The target is a fimbrial protein from Pseudomonas, or possibly one domain of it: MYIELDGIDGSKPTVPAQGRFSLTSASDADGVEIQLLRGDTSNPMPLQAEVRMKPVEIGITRLDFYARYYQSSPIVKPGSAEGALSFTVSYK

The starting binder is a nanobody (VHH) of 121 residues: QVQLVESGGGLVQAGGSLRLSCAASGFTVSDATSYWYRQAPGKEREWVAAITRSGGRTRYADSVKGRFTISRDNAKNTVYLQMNSLKPEDTAVYYCNVLRFIDDYYYPSYWGQGTQVTVSA

In silico complex, binder last:
């Protein structure tokens, strides 16, 4: 099973190889990004890449992810800080 | 050992075109997702384009969409960035970066040395 992630609703890749993307257009904060991490290893979860997750199995398959804020500027403007990703699942 | 060598940069007038190359050795580019980034003086590095490992999907930053094209030649083990309708704001050092998969694991990404692109008004 493969997953590919990309930004949506104004969230745009900044360092996609490291799972980093900008906040949504609706967010008020500035100087902060989000980094997505793979829940099984805590390594960065790359964006815009076909990531092999689990083998296809009968029943429910659970995929865990973590996200953390990442300071992208020396000065942070406080405010709402939201991120949005779309995902595409492909088999084989 | 893994190496990436960028080339094809230079000085070009606004409206012109350049084709950047990223020659890879030590791995097969069809086994990696490839990215182009750029960094202008005094600015943070910014993502420009991506091509998936399978080659079935390309992505672009909004600032270059419609003008730049990422592609790959597996026989030459090389990734390209075709840059058309160049603008002075495209002036930067351009870097290629790859992300390799081996047995469901990401390995550390690799950077080349960069190639300078300068677009004069």
């Amino acid at each position: 099973m493969y997953i590919e992630l990309d930004g949506i609703d104004g969230s745009k890749p900044t360092v996609p190889a490291q799972g980093r993307f900008s906040l949504t257009s609706a967010s008020d904060a500035d100087g902060v990004e989000i980094q997505l991490l793979r829940g099984d290893t805590s390594n960065p979860m790359p964006l815009q890449a076909e990531v092999r997750m689990k083998p296809v199995e009968i029943g429910i398959t659970r995929l865990d992810f973590y996200a953390r804020y990442y300071q992208s500027s020396p000065i942070v403007k406080p405010g709402s800080a939201e991120g949005a990703l779309s995902f595409t699942v492909s088999y084989k | 050992q893994v190496q990436l060598v960028e080339s094809g940069g230079g000085l070009v007038q606004a409206g012109g075109s350049l084709r950047l190359s990223c020659a890879a050795s030590g791995f097969t580019v069809s086994d990696a997702t490839s990215y182009w980034y750029r960094q202008a003086p005094g600015k943070e590095r910014e993502w420009v384009a991506a091509i998936t490992r399978s080659g079935g999907r390309t992505r672009y930053a909004d600032s270059v969409k419609g003008r730049f094209t990422i592609s790959r030649d597996n026989a030459k083990n090389t990734v390209y960035l075709q840059m058309n309708s160049l603008k002075p704001e495209d002036t930067a050092v351009y870097y290629c970066n790859v992300l390799r998969f081996i047995d469901d694991y990401y390995y550390p990404s690799y950077w080349g040395q960069g190639t300078q692109v300068t677009v004069s008004a």

The site combines loops and strands. The binder's CDR1 and framework cover the target's loops around Pro16 and Gln48, CDR2 faces the acidic target residues Glu4, Asp6 and Glu50, and CDR3 reaches target Pro46, Val51 and Arg52. Numbering runs sequentially along each chain and follows no antibody scheme. No experiment stands behind the structures or binding outcomes here; all are computed predictions.

The first candidate carries R59L in CDR2, where Arg59 forms salt bridges with target Glu4 and Asp6 and rests against target Gln48. The substitution appears severely detrimental to predicted binding and is dropped. The nanobody can no longer be placed reliably, probably because leucine offers the two carboxylates neither charge nor hydrogen bonds.

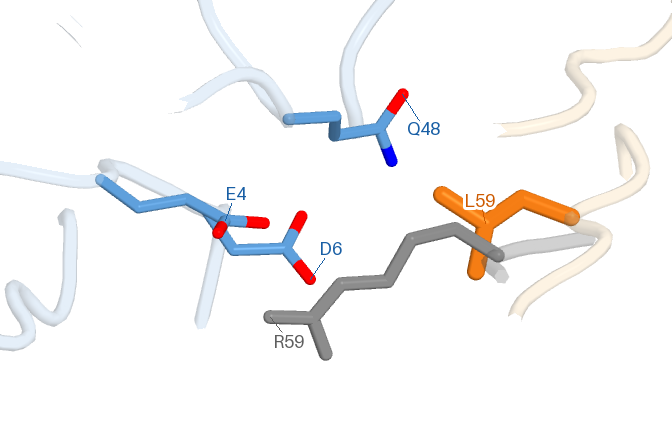
R59L beside target Glu4, Asp6 and Gln48, with the old side chain gray, the new one orange and the target's residues blue. Throughout, dashed lines are the polar contacts of just the one model drawn; a bond that most other predictions lack is treated as absent in the text.

D104E lengthens a CDR3 aspartate that lies against target Arg52 in a salt bridge. The variant is predicted to perform better than the parent sequence and takes its place. Glu104 shows a backbone hydrogen bond to target Arg38 instead. Binder Tyr105 gains contact with target Thr41, and binder Tyr107 with target Arg38 and Pro46, while binder Tyr106 leaves target Val51. The benefit may come from the loop resettling as a whole.

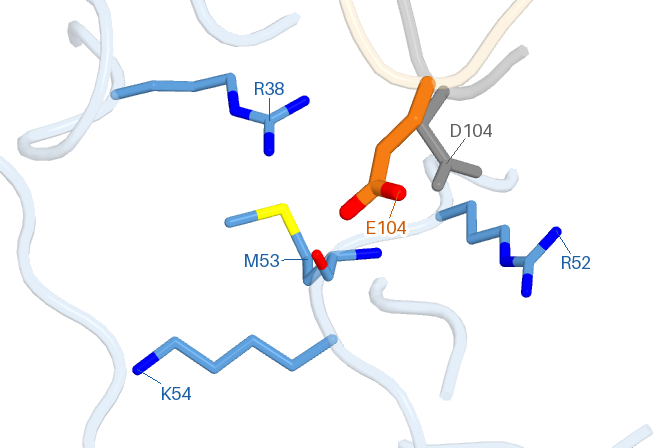
D104E with target Arg38, Arg52, Met53 and Lys54.

G55E adds a side chain at a CDR2 glycine with no lasting target contact. It is about neutral for modelled binding and is not kept. Glu55 sits near the like charge of target Glu50, binder Ser54 loses a hydrogen bond to that residue, and binder Arg57 stops packing against target Glu4. The contacts do not explain why this costs so little.

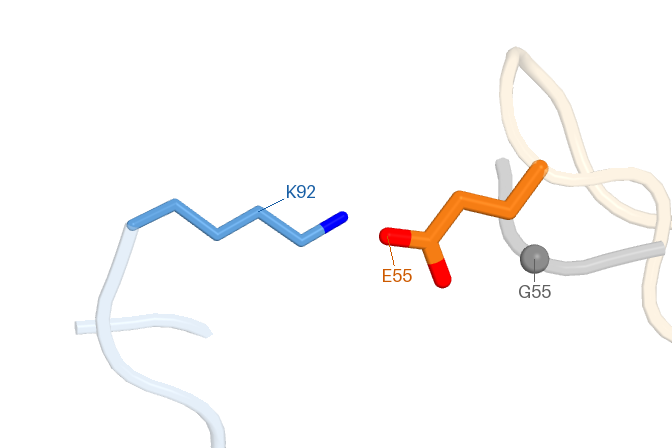
G55E with target Lys92.

Y35K/S54A/R57K spans two loops. In CDR1, Tyr35 lies against target Pro16 and Ala17 and hydrogen-bonds to the backbone of target Leu47. In CDR2, Ser54 bonds to target Glu50 and Arg57 pairs with target Glu4. Predicted affinity is sharply down, so the parent sequence stays. No dependable binding arrangement emerges. Losing the tyrosine ring is a plausible cause, but the three effects cannot be separated.

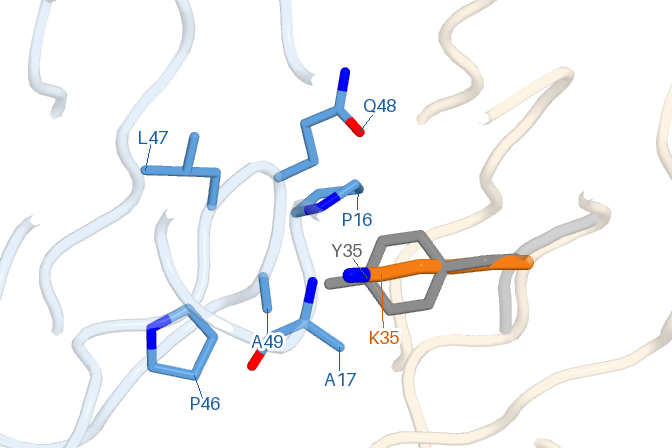
Y35K, with the variant laid onto the earlier design's pose, among target Pro16, Ala17 and Pro46 to Ala49.

S109D replaces a CDR3 serine that only grazes target Gln18. It appears beneficial to predicted binding and joins D104E in the parent sequence. Asp109 sits against target Ala17 and hydrogen-bonds to target Gln18. Its slightly longer reach and two acceptor oxygens probably suit the glutamine better.

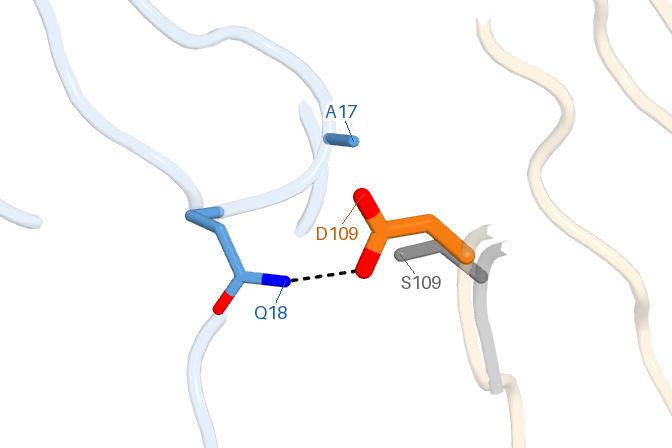
S109D with target Ala17 and Gln18.

T33W puts tryptophan in CDR1, where Thr33 touches target Ala49. Against the target, this candidate is computed to perform far worse than the parent sequence and is set aside. Its placement becomes uncertain, suggesting that a space that fits threonine cannot take an indole ring.

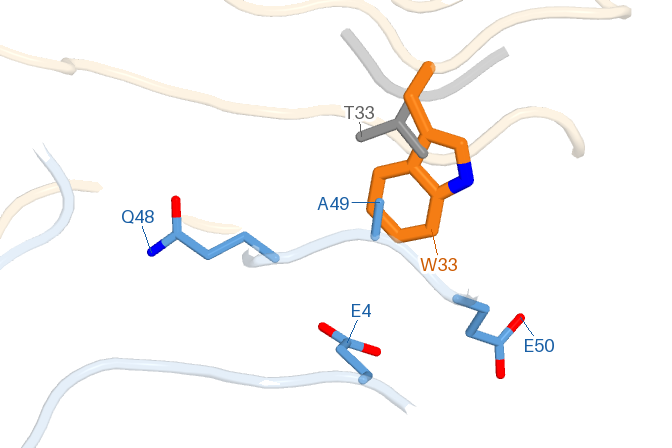
T33W with target Glu4, Gln48, Ala49 and Glu50.

R59K exchanges one basic residue for another where Arg59 contacts target Glu4, Asp6 and Gln48, bridging both acids. It is strongly unfavorable for predicted binding, and arginine stays. As with leucine, no convincing complex forms in the model. Charge alone therefore seems insufficient: the broad guanidinium group can engage two carboxylates in a way that lysine's single amine may not.

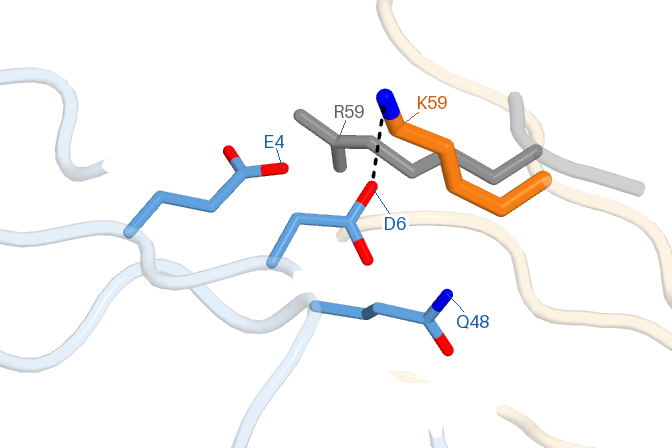
R59K with target Glu4, Asp6 and Gln48.

F101Y adds a hydroxyl to a CDR3 ring resting on target Ala49 and Val51. Expected affinity falls, and phenylalanine is retained. Tyr101 merely brushes target Arg52. Binder Ile102 takes up contact with target Val51, but hydrogen bonds from binder Arg53 to target Glu50 and from binder Glu104 to target Arg38 disappear. The hydroxyl may fit this nonpolar patch poorly and displace the ring.

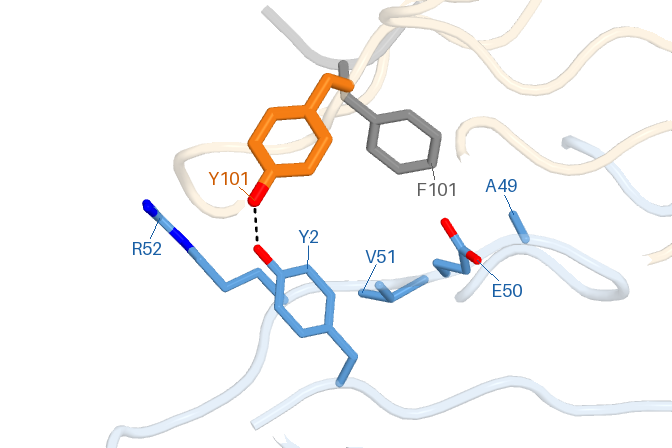
F101Y with target Tyr2 and Ala49 to Arg52.

S54L/E104D/P108I alters CDR2 and CDR3. Ser54 hydrogen-bonds to target Glu50, and Pro108 has no stable target partner. Glu104 bonds through its backbone to target Arg38 and, in the current model, also pairs with target Arg52. The combination appears beneficial to predicted binding and becomes the parent sequence, undoing D104E.

Leu54 lies against target Tyr2 and Glu50 and keeps a backbone bond to the latter. Binder Thr52 and the backbones of binder Arg53 and Gly55 now bond to that glutamate too, although a few contacts elsewhere lapse. Asp104 holds the same partners as Glu104, and Ile108 finds none. A closer fit of CDR2 around target Glu50 could explain the gain, but no single substitution can be credited.

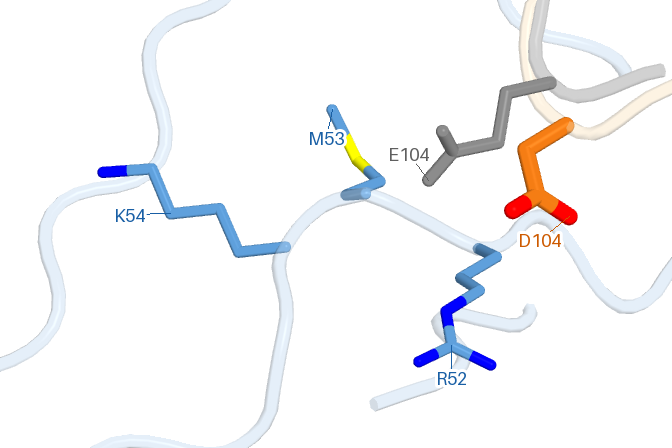
E104D with target Arg52, Met53 and Lys54.

Y35T shortens the CDR1 residue that covers target Pro16 and Ala17 and bonds to the backbone of target Leu47. The variant is predicted to perform far worse than the parent sequence and is discarded. It has no well-defined position on the target. Threonine keeps a hydroxyl but probably lacks the reach for that bond and the flat face that suits a proline ring.

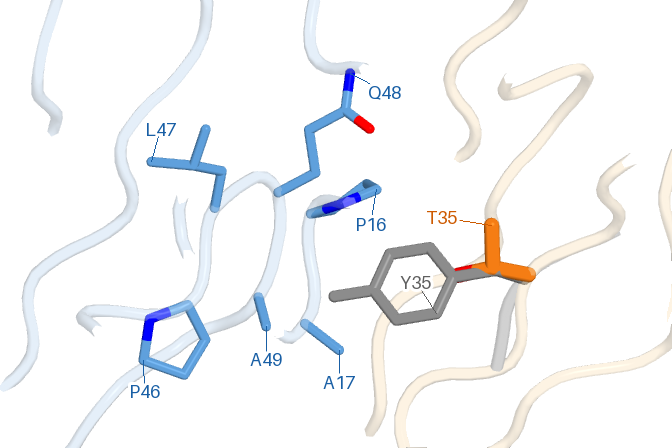
Y35T with target Pro16, Ala17 and Pro46 to Ala49.

T52S/L54A/G56N changes the CDR2 turn. Thr52 and Leu54 both touch and hydrogen-bond to target Glu50, Leu54 also meets target Tyr2, and Gly56 just skims the glutamate. The set is unfavorable for modelled binding and is not adopted. None of the new residues holds a target contact, and binder Arg53 and Gly55 lose their backbone bonds to target Glu50. The turn seems to loosen, whether from smaller side chains, the loss of glycine, or both.

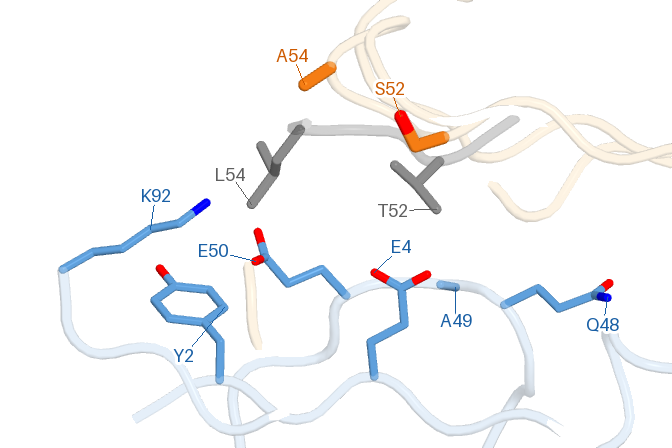
T52S and L54A with target Tyr2, Glu4, Gln48 to Glu50 and Lys92.

G56W changes only that glycine at the edge of target Glu50. Computed affinity is down, and Gly56 stays. Yet Trp56 lies against target Tyr2, Glu50, Ser90 and Lys92 and makes a backbone bond to the glutamate, while binder Arg57 and Arg59 gain packing. These contacts do not explain the result, though the turn may prefer glycine's backbone freedom.

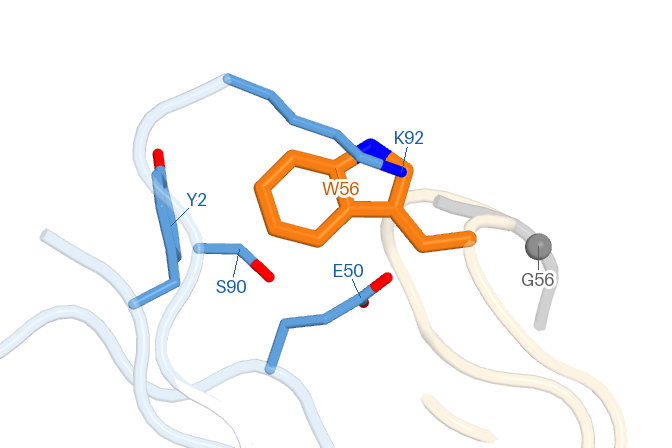
G56W, with the old binder laid onto the new pose, beside target Tyr2, Glu50, Ser90 and Lys92.

L99Q places an amide in CDR3 where Leu99 contacts target Ala17 and Pro46. It appears highly detrimental to predicted binding and is rejected. The model yields no trustworthy complex, probably because glutamine is costly to bury against nonpolar side chains that cannot satisfy its hydrogen bonds.

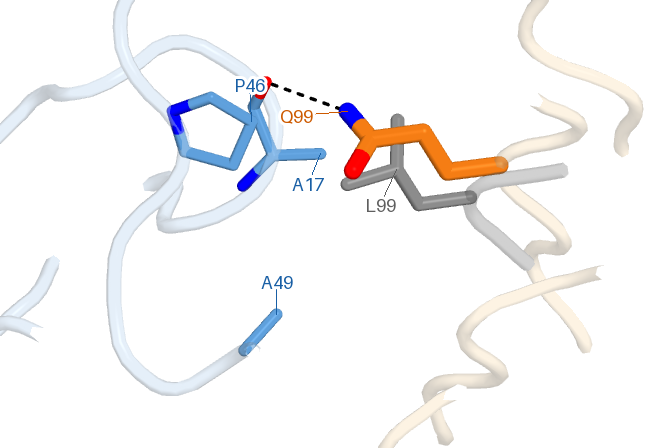
L99Q with target Ala17, Pro46 and Ala49.

R57L/L99D/D109R changes the charge at each of its positions. Arg57 forms salt bridges with target Glu4 and Glu50, Leu99 touches target Ala17 and Pro46, and Asp109 meets target Ala17 and Gln18. The candidate is expected to perform far worse than the parent sequence, which stands. It cannot be positioned with confidence. A carboxylate at binder position 99 may be disruptive, as glutamine seems to be, but the other substitutions also remove useful-looking contacts.

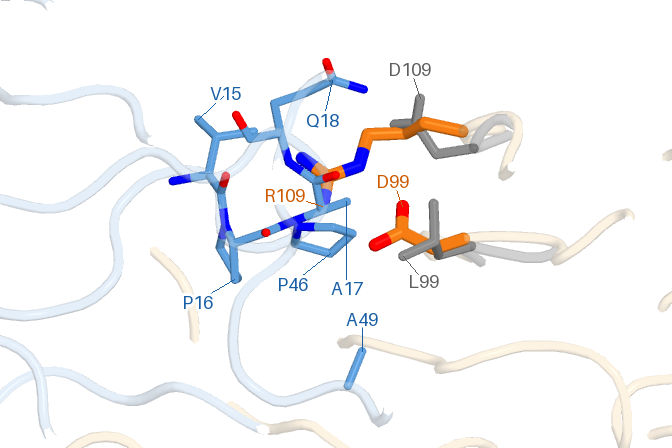
L99D and D109R, with the variant laid onto the earlier design's pose, near target Val15 to Gln18, Pro46 and Ala49.

Y35H/R59H/D104T involves all three CDRs. Tyr35 engages target Pro16, Ala17 and Leu47, Arg59 engages target Glu4, Asp6 and Gln48, and Asp104 engages target Arg38 and Arg52. The combination is very unfavorable for predicted binding and is dropped. No reliable interface remains to inspect. This fits the sensitivity of binder positions 35 and 59 to single substitutions, while the share due to D104T is unknown.

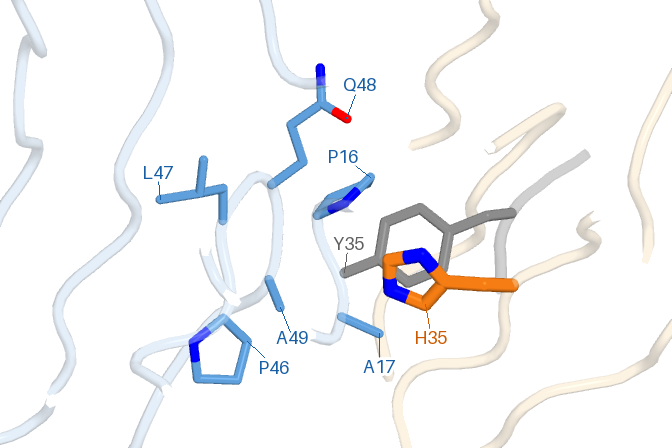
Y35H with target Pro16, Ala17 and Pro46 to Ala49.

N97Y enlarges a CDR3 residue in marginal contact with target Ala17. Predicted affinity is essentially flat, and the parent sequence is kept. Tyr97 rests on target Pro16 and bonds to the backbone of target Ala17. Other contacts also form, but binder Tyr35, Tyr37 and Trp47 lose their packing against target Ala17, Val15 and Pro16, respectively. The new ring seems to compete for surface that its neighbors already cover.

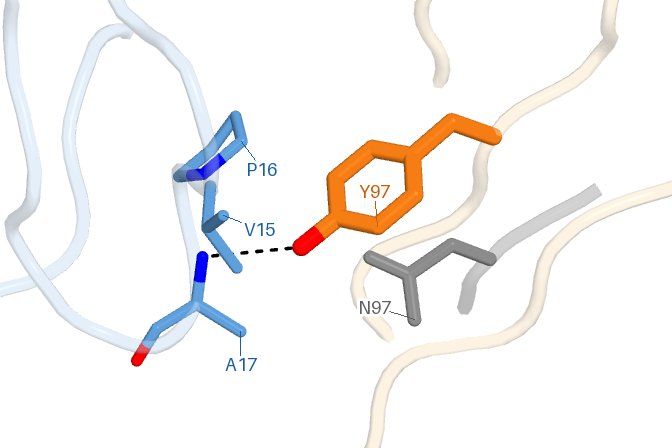
N97Y with target Val15, Pro16 and Ala17.

The best design overall carries S54L/P108I/S109D relative to the start: QVQLVESGGGLVQAGGSLRLSCAASGFTVSDATSYWYRQAPGKEREWVAAITRLGGRTRYADSVKGRFTISRDNAKNTVYLQMNSLKPEDTAVYYCNVLRFIDDYYYIDYWGQGTQVTVSA

It is predicted to bind far better than the starting nanobody, and its interface is modelled with confidence.

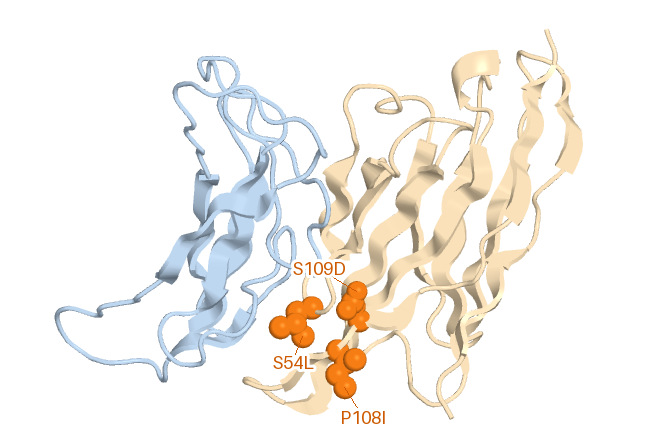
The whole final complex, with the target pale blue, the binder pale orange and the side chains that differ from the start as orange spheres.

The predictions favor a binder with tyrosine at 35 to span target Pro16, Ala17 and the Leu47 backbone, arginine at 59 to bridge target Glu4 and Asp6, and nonpolar leucine at 99 against target Ala17 and Pro46. They also favor compact threonine at 33, phenylalanine at 101 on target Val51, and aspartate at 109 beside target Gln18. The preferred CDR2 turn, with Thr52, Leu54 and Gly56, surrounds target Glu50 with hydrogen bonds. Either acidic residue at binder position 104 can pair with target Arg52. Framework Tyr37, Trp47 and Asp62 contact the target loop from Lys12 to Pro16 but remain untested, and the contribution of binder Ile108 is unresolved.

The same predictions argue against tryptophan at binder positions 33 and 56, polar groups at 99 and 101, and replacing Tyr35 or Arg59, even with a residue that keeps the hydroxyl or the charge. They favor side chains matched in shape and chemistry to this site, since a larger contact surface alone does not ensure better predicted binding.